# Improving a Minibinder One Design at a Time

The target was a DUF4806 domain-containing protein from Macrosiphini, a group of aphids; the sequence shown may be one domain of it.

Target sequence: MMLDKIFNQLNNQTNSNGDSHSLNHYDIPHITNANDLNEWEDTIKDSSYLSKIAQQLSLMGGHSISETVRKLMQRLFSDTFLVDYSFIGFKGKKTFSNLRSCDLIKLAVRKVPLFQNASDNEIEKPLKSFMAQASARLKFKTKVIPSTNSENTDSEKDL

The binder was a minibinder of 88 residues.

Starting binder: QPLSFKSKLLIKIMENLQSYFSSGGAADKPLSYDDLFDFDIDDEEEEEEEEDDEEISALFRLFLQSLISTSTNPKNIDFLKRFLSVYQ

The two are predicted to dock like this:
Amino acid sequence: MMLDKIFNQLNNQTNSNGDSHSLNHYDIPHITNANDLNEWEDTIKDSSYLSKIAQQLSLMGGHSISETVRKLMQRLFSDTFLVDYSFIGFKGKKTFSNLRSCDLIKLAVRKVPLFQNASDNEIEKPLKSFMAQASARLKFKTKVIPSTNSENTDSEKDL
Amino acid sequence: QPLSFKSKLLIKIMENLQSYFSSGGAADKPLSYDDLFDFDIDDEEEEEEEEDDEEISALFRLFLQSLISTSTNPKNIDFLKRFLSVYQ
Repeated sequence: MMLDKIFNQLNNQTNSNGDSHSLNHYDIPHITNANDLNEWEDTIKDSSYLSKIAQQLSLMGGHSISETVRKLMQRLFSDTFLVDYSFIGFKGKKTFSNLRSCDLIKLAVRKVPLFQNASDNEIEKPLKSFMAQASARLKFKTKVIPSTNSENTDSEKDL
Repeated sequence: QPLSFKSKLLIKIMENLQSYFSSGGAADKPLSYDDLFDFDIDDEEEEEEEEDDEEISALFRLFLQSLISTSTNPKNIDFLKRFLSVYQ
């Protein structure tokens, strides 16, 4: 469990002098498959760690709730993963709304001071839109933006 | 009569492209994939593709071709040509 390691380090640092200063950076994964998701979801089940990770993610805050949600989702999830999900599990897709990751996104947005009073609907609308666009983004991404360090044509696997 | 999700997506992308080129494309920020998808769609439900809105898809292709033919910036032309290749 990659995030159990981070969890233990946070616990060890909470008793040190200047403990808020010693919490400089958590290793937050980029989720590309179901196993990554399961490990991540297990790690963030604890509300205390959820809140600390949300605080770190809030530093990515954009100029609007919508921009912040898109940045957070891009940071956490690949489009190859997201194409299998929808917010409520529409048309046989897996459900995003019941994941701890969904709660994490909402909490991270609300930890941006400008957005502390954001409603669920204001956060969920851009979240639904981002997931619905995942197939289109993946299609254009494989044709328009080249892969890093890869010379293979049409290489979706190297992402 | 409501527009499909795909048609709404293409219209929003065209709007973002029109905005970029109306500003002269002179911003310090090059035309980028992330900026084209920087929008929300008013979406009460998710729709899977395969819509019969071929008119919107054809308009989108013609719009891209028009931008390519009138652009003088080689980087923007290369980006638009690669983007158009998805719609051939």

In the starting model, the binder's helices 1, 2 and 4, plus the loop after helix 2, covered a target surface mixing basic side chains (Arg70, Arg137, Lys139, Lys141) with apolar ones (Ala132, Ala136, Phe140). Binder Phe5 and Leu9 lay against the target's Gln133, Phe37 met Phe140, and Asp38 and Asp40 both paired with Arg70.

Every structure and every verdict on binding below was computed, and nothing was measured. Each design is compared with the baseline, meaning the best design so far. Try to guess each outcome before reading on.

## 1. Design 1: positions 46 and 83

The mutations were glutamate 46 to leucine, in the long acidic loop, and phenylalanine 83 to leucine, in helix 4. Glu46 had packed against the target's Ser86, and Phe83 against its Phe140.

Carrying both mutations, the binder was probably no different from the baseline, which stayed as it was. Leu46 made only slight contact with the target's Ala132, while Leu83 still packed on Phe140, joined there by binder Phe79. Leucine is apolar like phenylalanine, which may be why position 83 kept its contact.

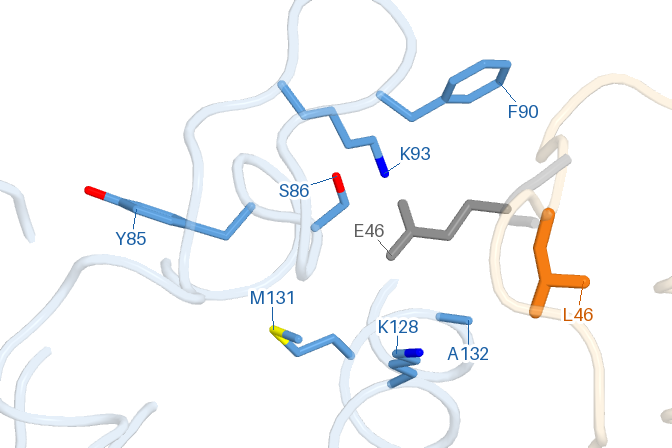
Glutamate 46 to leucine, with the old side chain in gray, the new one in orange and target residues, including Ser86, Phe90 and Ala132, in blue. The close-ups each come from a single predicted structure, whose polar contacts are dashed; only those that persist from model to model count as bonds in the text.

## 2. Design 2: positions 38 and 43

Here the mutations were aspartate 38 to glycine and aspartate 43 to valine, both in the loop after helix 2. Asp38 had formed a salt bridge with the target's Arg70; Asp43 had no lasting contact.

Let's talk about this pair: together they were predicted to help binding, and the design became the new baseline. The pose shifted. Gly38 kept only a slight touch on Arg70, while Val43 packed on the target's Lys128 and Ala132. The new apolar contact may have outweighed the lost charge pair, but the two mutations were not tested apart.

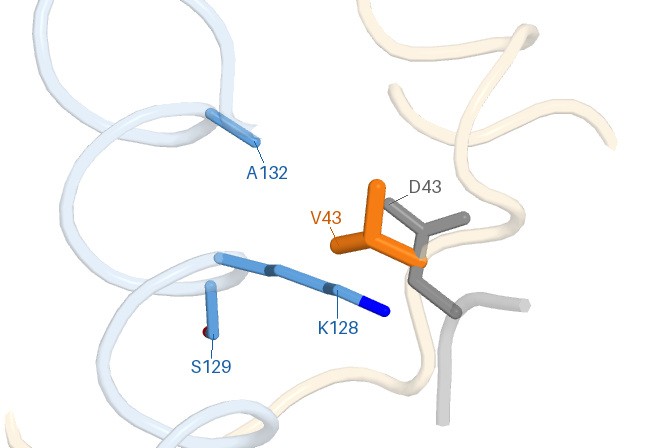
Aspartate 43 to valine, near the target's Lys128, Ser129 and Ala132.

## 3. Design 3: positions 33 and 45

The mutations were tyrosine 33 to glutamate, in helix 2, and glutamate 45 to glutamine, in the loop. Tyr33 had packed on the target's Phe140 and Lys141, and Glu45 on its Ile88.

In this binder, the two mutations were predicted to boost binding, and they were carried forward. Glu33 formed salt bridges with the target's Arg137 and Lys141, despite sitting near the like-charged Asp79 of the target. Gln45 lost its contact. An acid facing two basic residues is a plausible source of the gain, though the pair was not separated.

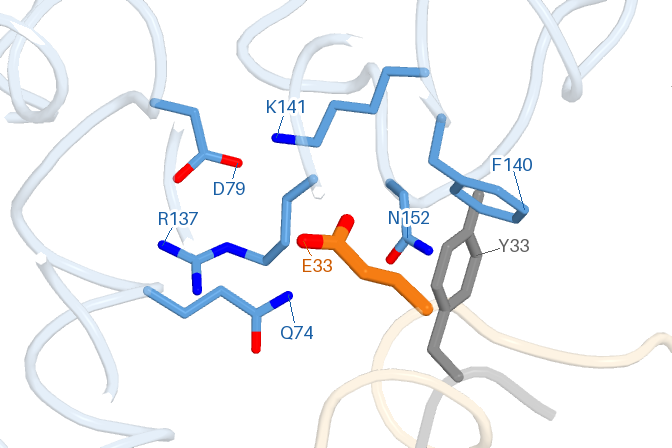
Tyrosine 33 to glutamate, near the target's Asp79, Arg137, Phe140 and Lys141.

## 4. Design 4: position 13

The mutation was isoleucine 13 to arginine, in helix 1, where the isoleucine had no lasting contact with the target.

With arginine 13 in place, the target was predicted to be engaged as well as by the baseline, which was kept. Arg13 hydrogen-bonded to the target's Gln133, and binder Glu33 and Arg82 now packed on Phe140. The contacts alone don't explain why these additions brought no predicted gain.

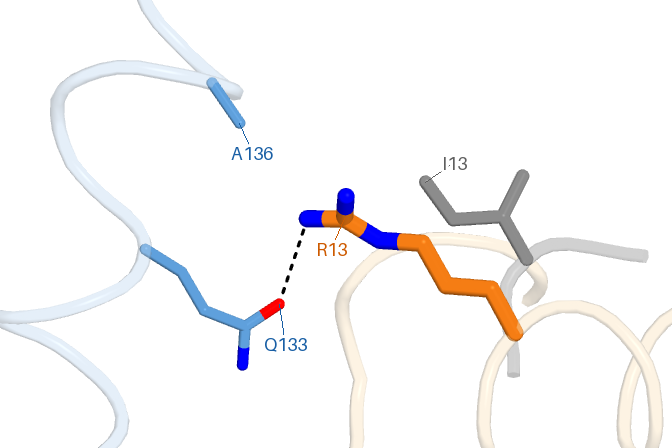
Isoleucine 13 to arginine, near the target's Gln133 and Ala136.

## 5. Design 5: position 46

The mutation was glutamate 46 to asparagine, in the loop. In the baseline, Glu46 hydrogen-bonded to the target's Ser86 and packed on Ser86, Phe87 and Phe90.

Evaluated alone, this mutation gave a binder predicted to bind as strongly as the baseline, which was retained. Asn46 only brushed the target's Phe90 and Lys91. Elsewhere, binder Asp42 gained a salt bridge with the target's Lys125, which may have offset the contacts lost at 46.

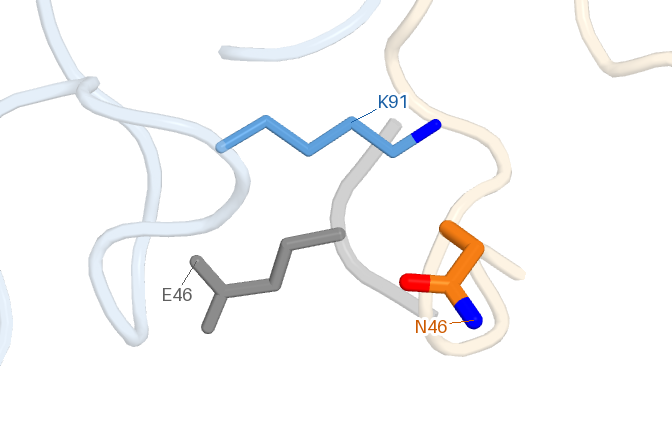
Glutamate 46 to asparagine, with the old binder laid onto the new pose, near the target's Lys91.

## 6. Design 6: positions 40 and 46

The mutations were aspartate 40 to glutamate and glutamate 46 to arginine, both in the loop. Asp40 had hydrogen-bonded to the target's Ser66, paired with Arg70 and packed on Pro126. Glu46 had its contacts with Ser86, Phe87 and Phe90.

Carrying both mutations, the binder was probably weaker than the baseline, which remained in use. Glu40 kept the bond to Ser66 and packed on Lys125 and Pro126, but lost the salt bridge with Arg70. Arg46 made only slight contact with Phe90. The longer acid may fit less well at 40, though the change at 46 could also have contributed.

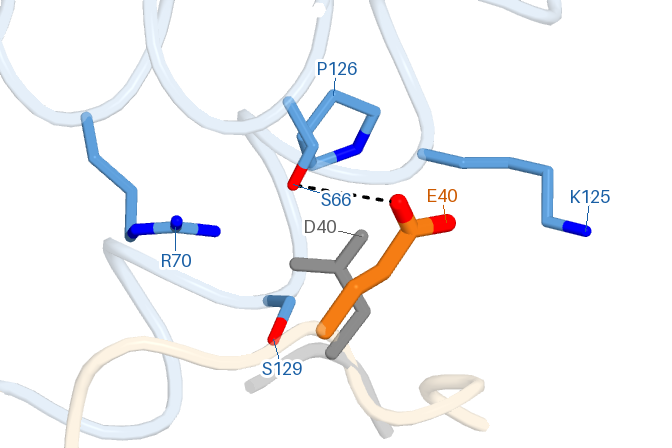
Aspartate 40 to glutamate, near the target's Ser66, Arg70, Lys125 and Pro126.

## 7. Design 7: position 83

The mutation was phenylalanine 83 to tyrosine, in helix 4. Phe83 had packed on the target's Phe140.

Let's talk about this one: it was predicted to help binding, and it set the new baseline. Tyr83 packed on both Phe140 and Val144 of the target, and the side chain of binder Arg82 now hydrogen-bonded to the backbone of Val144. Tyrosine keeps the aromatic ring and is slightly larger, which may account for the wider contact.

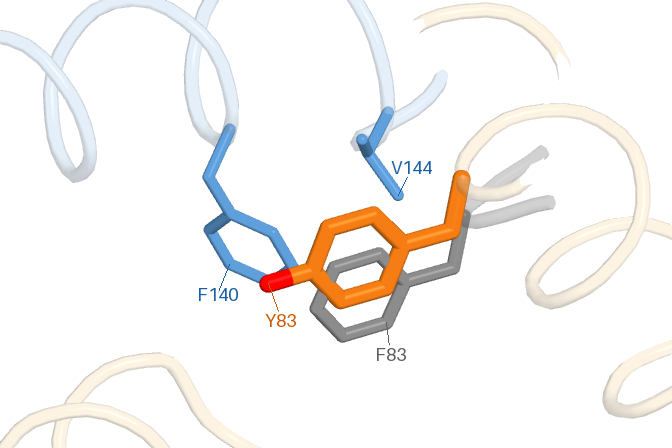
Phenylalanine 83 to tyrosine, near the target's Phe140 and Val144.

## 8. Design 8: position 9

The mutation was leucine 9 to phenylalanine, in helix 1. Leu9 had packed on the target's Gln133.

In this binder, the mutation was predicted to reduce binding, so the baseline stood. Phe9 packed on Gln133 and also on Ala136, but binder Glu33 lost its salt bridge with the target's Arg137 and its packing on Lys141. The bulkier ring may have cost more at position 33 than it added at position 9.

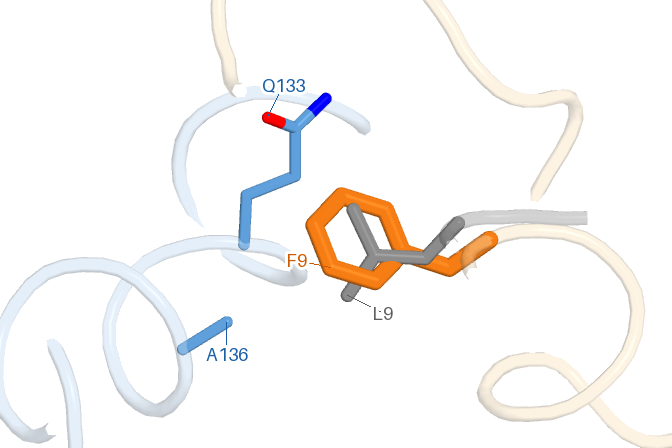
Leucine 9 to phenylalanine, near the target's Gln133 and Ala136.

## 9. Design 9: positions 47 and 48

The mutations were glutamate 47 to asparagine and glutamate 48 to aspartate, late in the acidic loop. Glu47 had only grazed the target's Phe90, and Glu48 had no lasting contact.

With both in place, the target was predicted to be engaged as well as by the baseline, which was unchanged. Asn47 packed on Phe90, Asp48 still touched nothing steadily, and binder Phe39 lost its packing on Gln133. These residues probably sit too far out to matter much.

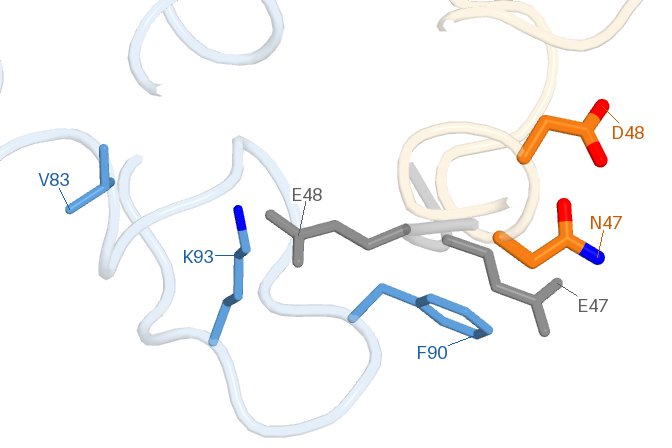
Glutamate 47 to asparagine and glutamate 48 to aspartate, near the target's Val83, Phe90 and Lys93.

## 10. Design 10: positions 38 and 46

The mutations were glycine 38 to glutamine and glutamate 46 to phenylalanine, both in the loop. Gly38 had touched the target's Arg70 lightly. The side chain of Glu46 had hydrogen-bonded to Ser86 and to the backbone of Phe87.

Evaluated together, they gave a binder predicted to bind far more weakly than the baseline, which was kept. Gln38 hydrogen-bonded to Arg70 and Phe46 packed on Phe90, but binder Glu33 lost its salt bridge with Arg137. The loss of polar and charged contacts may have outweighed the gains; which mutation did the harm is unknown.

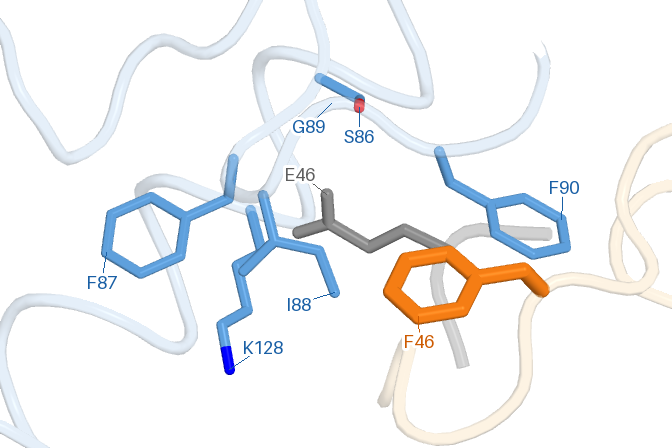
Glutamate 46 to phenylalanine, near the target's Ser86, Phe87 and Phe90.

## 11. Design 11: positions 36 and 82

The mutations were leucine 36 to methionine, in helix 2, and arginine 82 to glutamine, in helix 4. Leu36 had packed on the target's Phe140. Arg82 had packed on Val144 and Pro146, its side chain bonding to the backbone of Val144.

Carrying both mutations, the binder was probably much weaker than the baseline, which held. Met36 had no lasting contact, and Gln82 only skimmed Lys143 and Val144. Binder Glu33 also lost its salt bridge with Arg137. Glutamine is shorter than arginine and uncharged, which may explain the lost reach at 82, but the two mutations cannot be told apart.

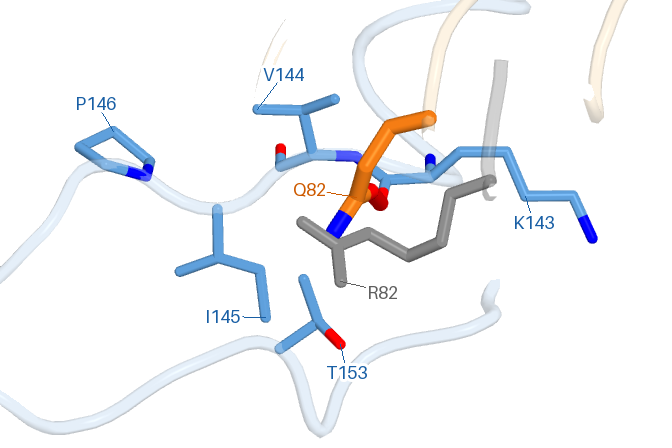
Arginine 82 to glutamine, near the target's Lys143, Val144 and Pro146.

## 12. Design 12: positions 46 and 83

The mutations were glutamate 46 to asparagine, in the loop, and tyrosine 83 to leucine, in helix 4. Glu46 had bonded to Ser86 and the backbone of Phe87; Tyr83 had packed on the target's Phe140 and Val144.

Let's talk about this pair: it was predicted to help binding, and it became the new baseline. The pose shifted. Asn46 barely met Phe90, and Leu83 packed on Phe140 alone. Glu33 lost its salt bridge with Arg137, but Gly38 gained a backbone hydrogen bond to Arg70, and Arg82 packed on Phe140 and Ile145. The gain may come from this resettled pose rather than from either new side chain.

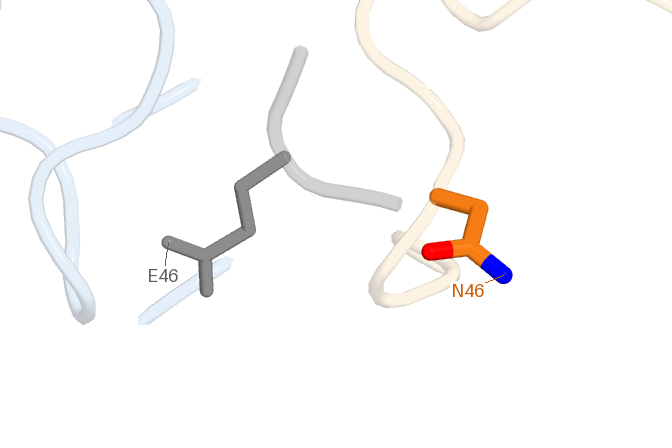
Glutamate 46 to asparagine, with the old binder laid onto the new pose and no target residue close enough to be drawn.

## 13. Design 13: positions 5 and 39

The mutations were phenylalanine 5 to leucine, in helix 1, and phenylalanine 39 to valine, in the loop. Phe5 had packed on the target's Ala132 and Gln133; Phe39 had made a backbone hydrogen bond to Gln133.

In this binder, the two mutations were predicted to reduce binding, and neither was carried forward. Leu5 packed on Ala132 only, while Val39 kept the backbone bond. Both new side chains are smaller, so some packing may have been lost, but the pair was not separated.

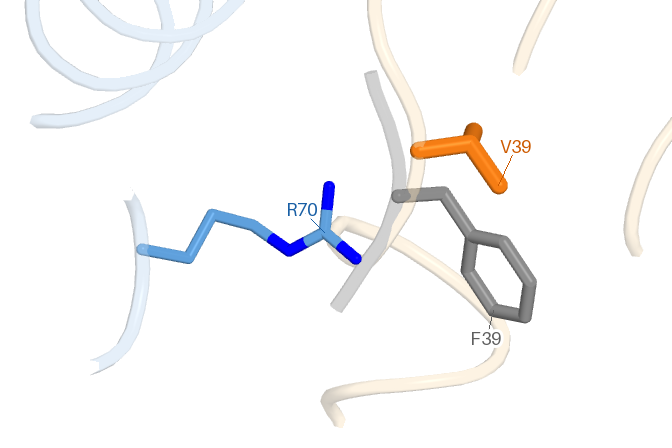
Phenylalanine 39 to valine, near the target's Arg70.

## 14. Design 14: positions 40 and 86

The mutations were aspartate 40 to asparagine, in the loop, and valine 86 to aspartate, in helix 4. Asp40 had bonded to Ser66, paired with Arg70 and packed on Pro126; Val86 had packed on the target's Lys139 and Lys143.

With both in place, the target was predicted to be engaged worse than by the baseline, which stayed. Asn40 kept Ser66 and Pro126 but lost the salt bridge, as expected for an uncharged side chain. Asp86 packed on Lys139 and hydrogen-bonded to the backbone of Phe140, yet no longer packed on Lys143. Either change may have contributed.

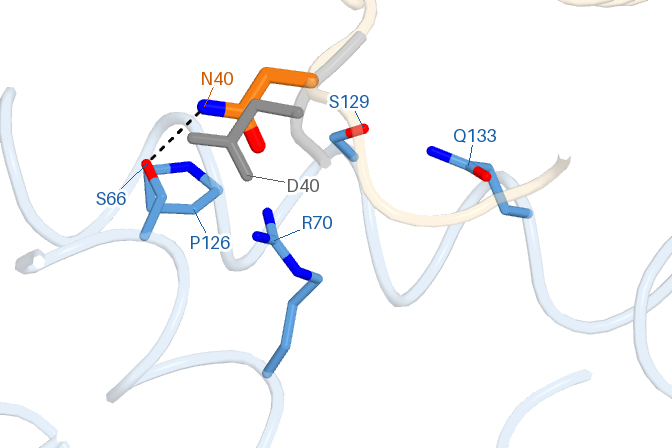
Aspartate 40 to asparagine, near the target's Ser66, Arg70 and Pro126.

## 15. Design 15: positions 5 and 40

The mutations were phenylalanine 5 to serine, in helix 1, and aspartate 40 to leucine, in the loop. Phe5 had packed on Ala132 and Gln133, and Asp40 had its contacts with Ser66, Arg70 and Pro126.

Evaluated together, they gave a binder predicted to bind more weakly than the baseline, which was retained. The pose shifted, Ser5 touched nothing steadily, and Leu40 held only a backbone hydrogen bond to Gln133. Binder Asp34 took up a salt bridge with Arg70, but Leu36 lost Phe140. A small polar residue at 5 and an uncharged one at 40 probably replaced less than they removed.

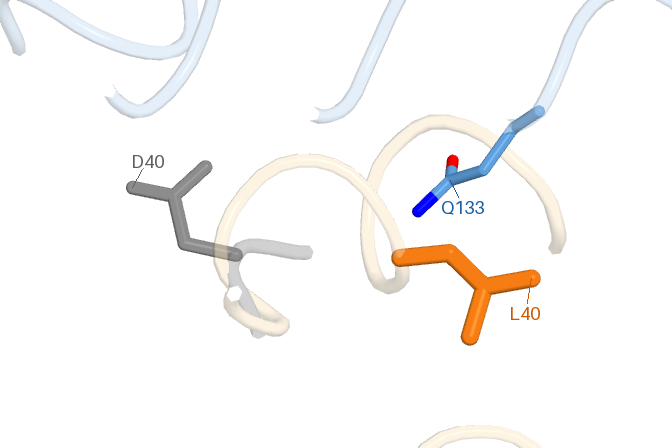
Aspartate 40 to leucine, with the old binder laid onto the new pose, near the target's Gln133.

## 16. Design 16: positions 41 and 88

The mutations were isoleucine 41 to asparagine, in the loop, and glutamine 88 to isoleucine, at the binder's C-terminal end. Ile41 had made a backbone hydrogen bond to the target's Ser129; Gln88 had no lasting contact.

Carrying both mutations, the binder was probably much weaker than the baseline, which was kept. The model did not settle on a reliable placement, so there are no new contacts to read and no clear reason to offer.

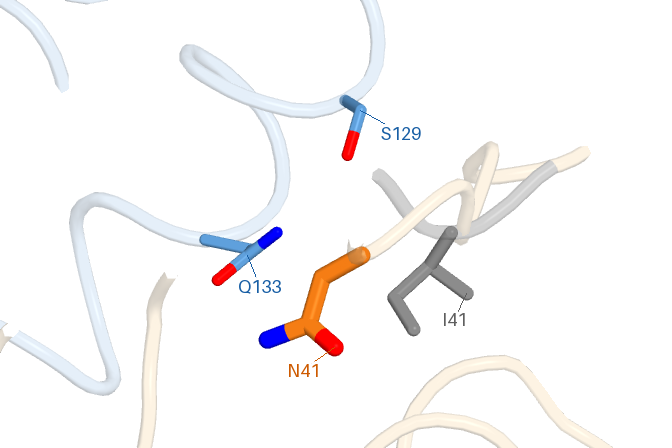
Isoleucine 41 to asparagine, with the variant laid onto the earlier design's pose, near the target's Ser129 and Gln133.

## 17. Design 17: positions 33 and 82

The mutations were glutamate 33 to aspartate, in helix 2, and arginine 82 to asparagine, in helix 4. Glu33 had packed on the target's Phe140 and Lys141, and Arg82 on Phe140, Lys143 and Ile145.

Let's talk about this pair: it was predicted to hurt binding badly, and the baseline was unchanged. Asp33 packed on Phe140 but not Lys141, and Asn82 made only light contact with Phe140, Val144 and Ile145. Both replacements are shorter, which may explain the lost reach, though their effects were not separated.

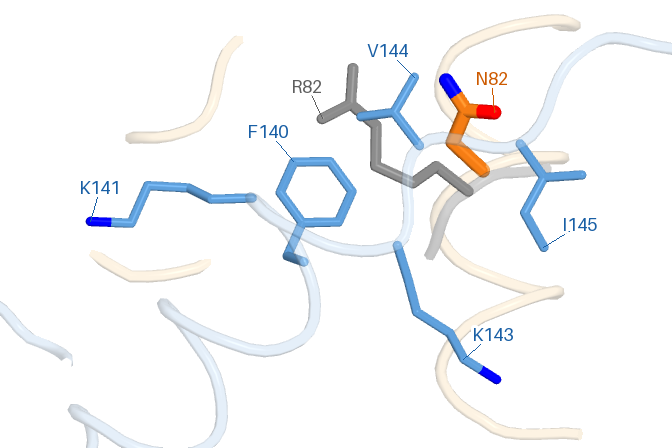
Arginine 82 to asparagine, near the target's Phe140, Lys143, Val144 and Ile145.

## The best design

The best design was the one from Design 12. It differed from the start at six positions (glutamate 33, glycine 38, valine 43, glutamine 45, asparagine 46 and leucine 83) and was predicted to bind far better.

Final binder: QPLSFKSKLLIKIMENLQSYFSSGGAADKPLSEDDLFGFDIDVEQNEEEEEDDEEISALFRLFLQSLISTSTNPKNIDFLKRLLSVYQ

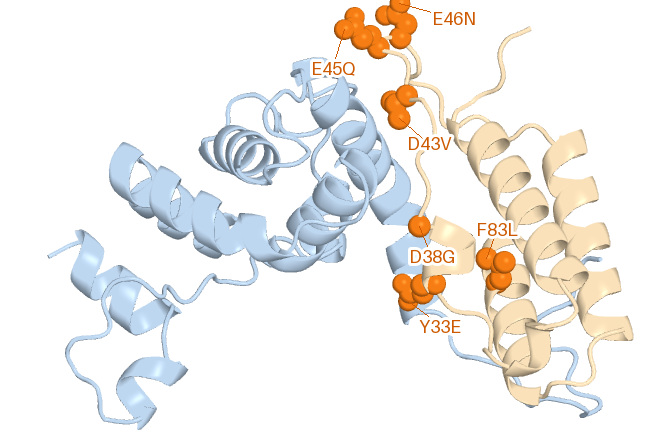
The whole final complex, with the target in pale blue, the binder in pale orange and the side chains that differ from the start as orange spheres.

## What this target wants from a binder

The predictions favor an apolar patch around the target's Phe140, supplied by binder Leu36, Phe37, Phe79 and position 83. Phenylalanine, tyrosine and leucine all packed there at 83, and the best choice seemed to depend on the rest of the design.

On helix 1, they favor phenylalanine at 5, since leucine and serine both appeared in weaker designs, though always with a partner mutation. At 9 they favor leucine over phenylalanine, a change tested alone.

Charge matters around the apolar patch. Aspartate at 40 looks best for the target's Ser66 and Arg70: glutamate, asparagine and leucine all came with weaker predictions, each alongside another change. Glutamate at 33 suits the basic surface near Lys141, and arginine at 82 reaches along residues 140 to 146. Shorter replacements at 82 accompanied large predicted losses, again in pairs.

In the loop, glycine at 38 and valine at 43 arrived together in a better design. Position 46 tolerated asparagine, while arginine and phenylalanine there appeared in weaker designs. Changes at 13, 47 and 48 made no predicted difference.

What to avoid, with the doubt that paired mutations leave, is trimming Phe5 or Arg82, removing the acid at 40, or placing asparagine at 41. A new contact is also no guarantee: several designs gained one and were still predicted to bind no better, or worse.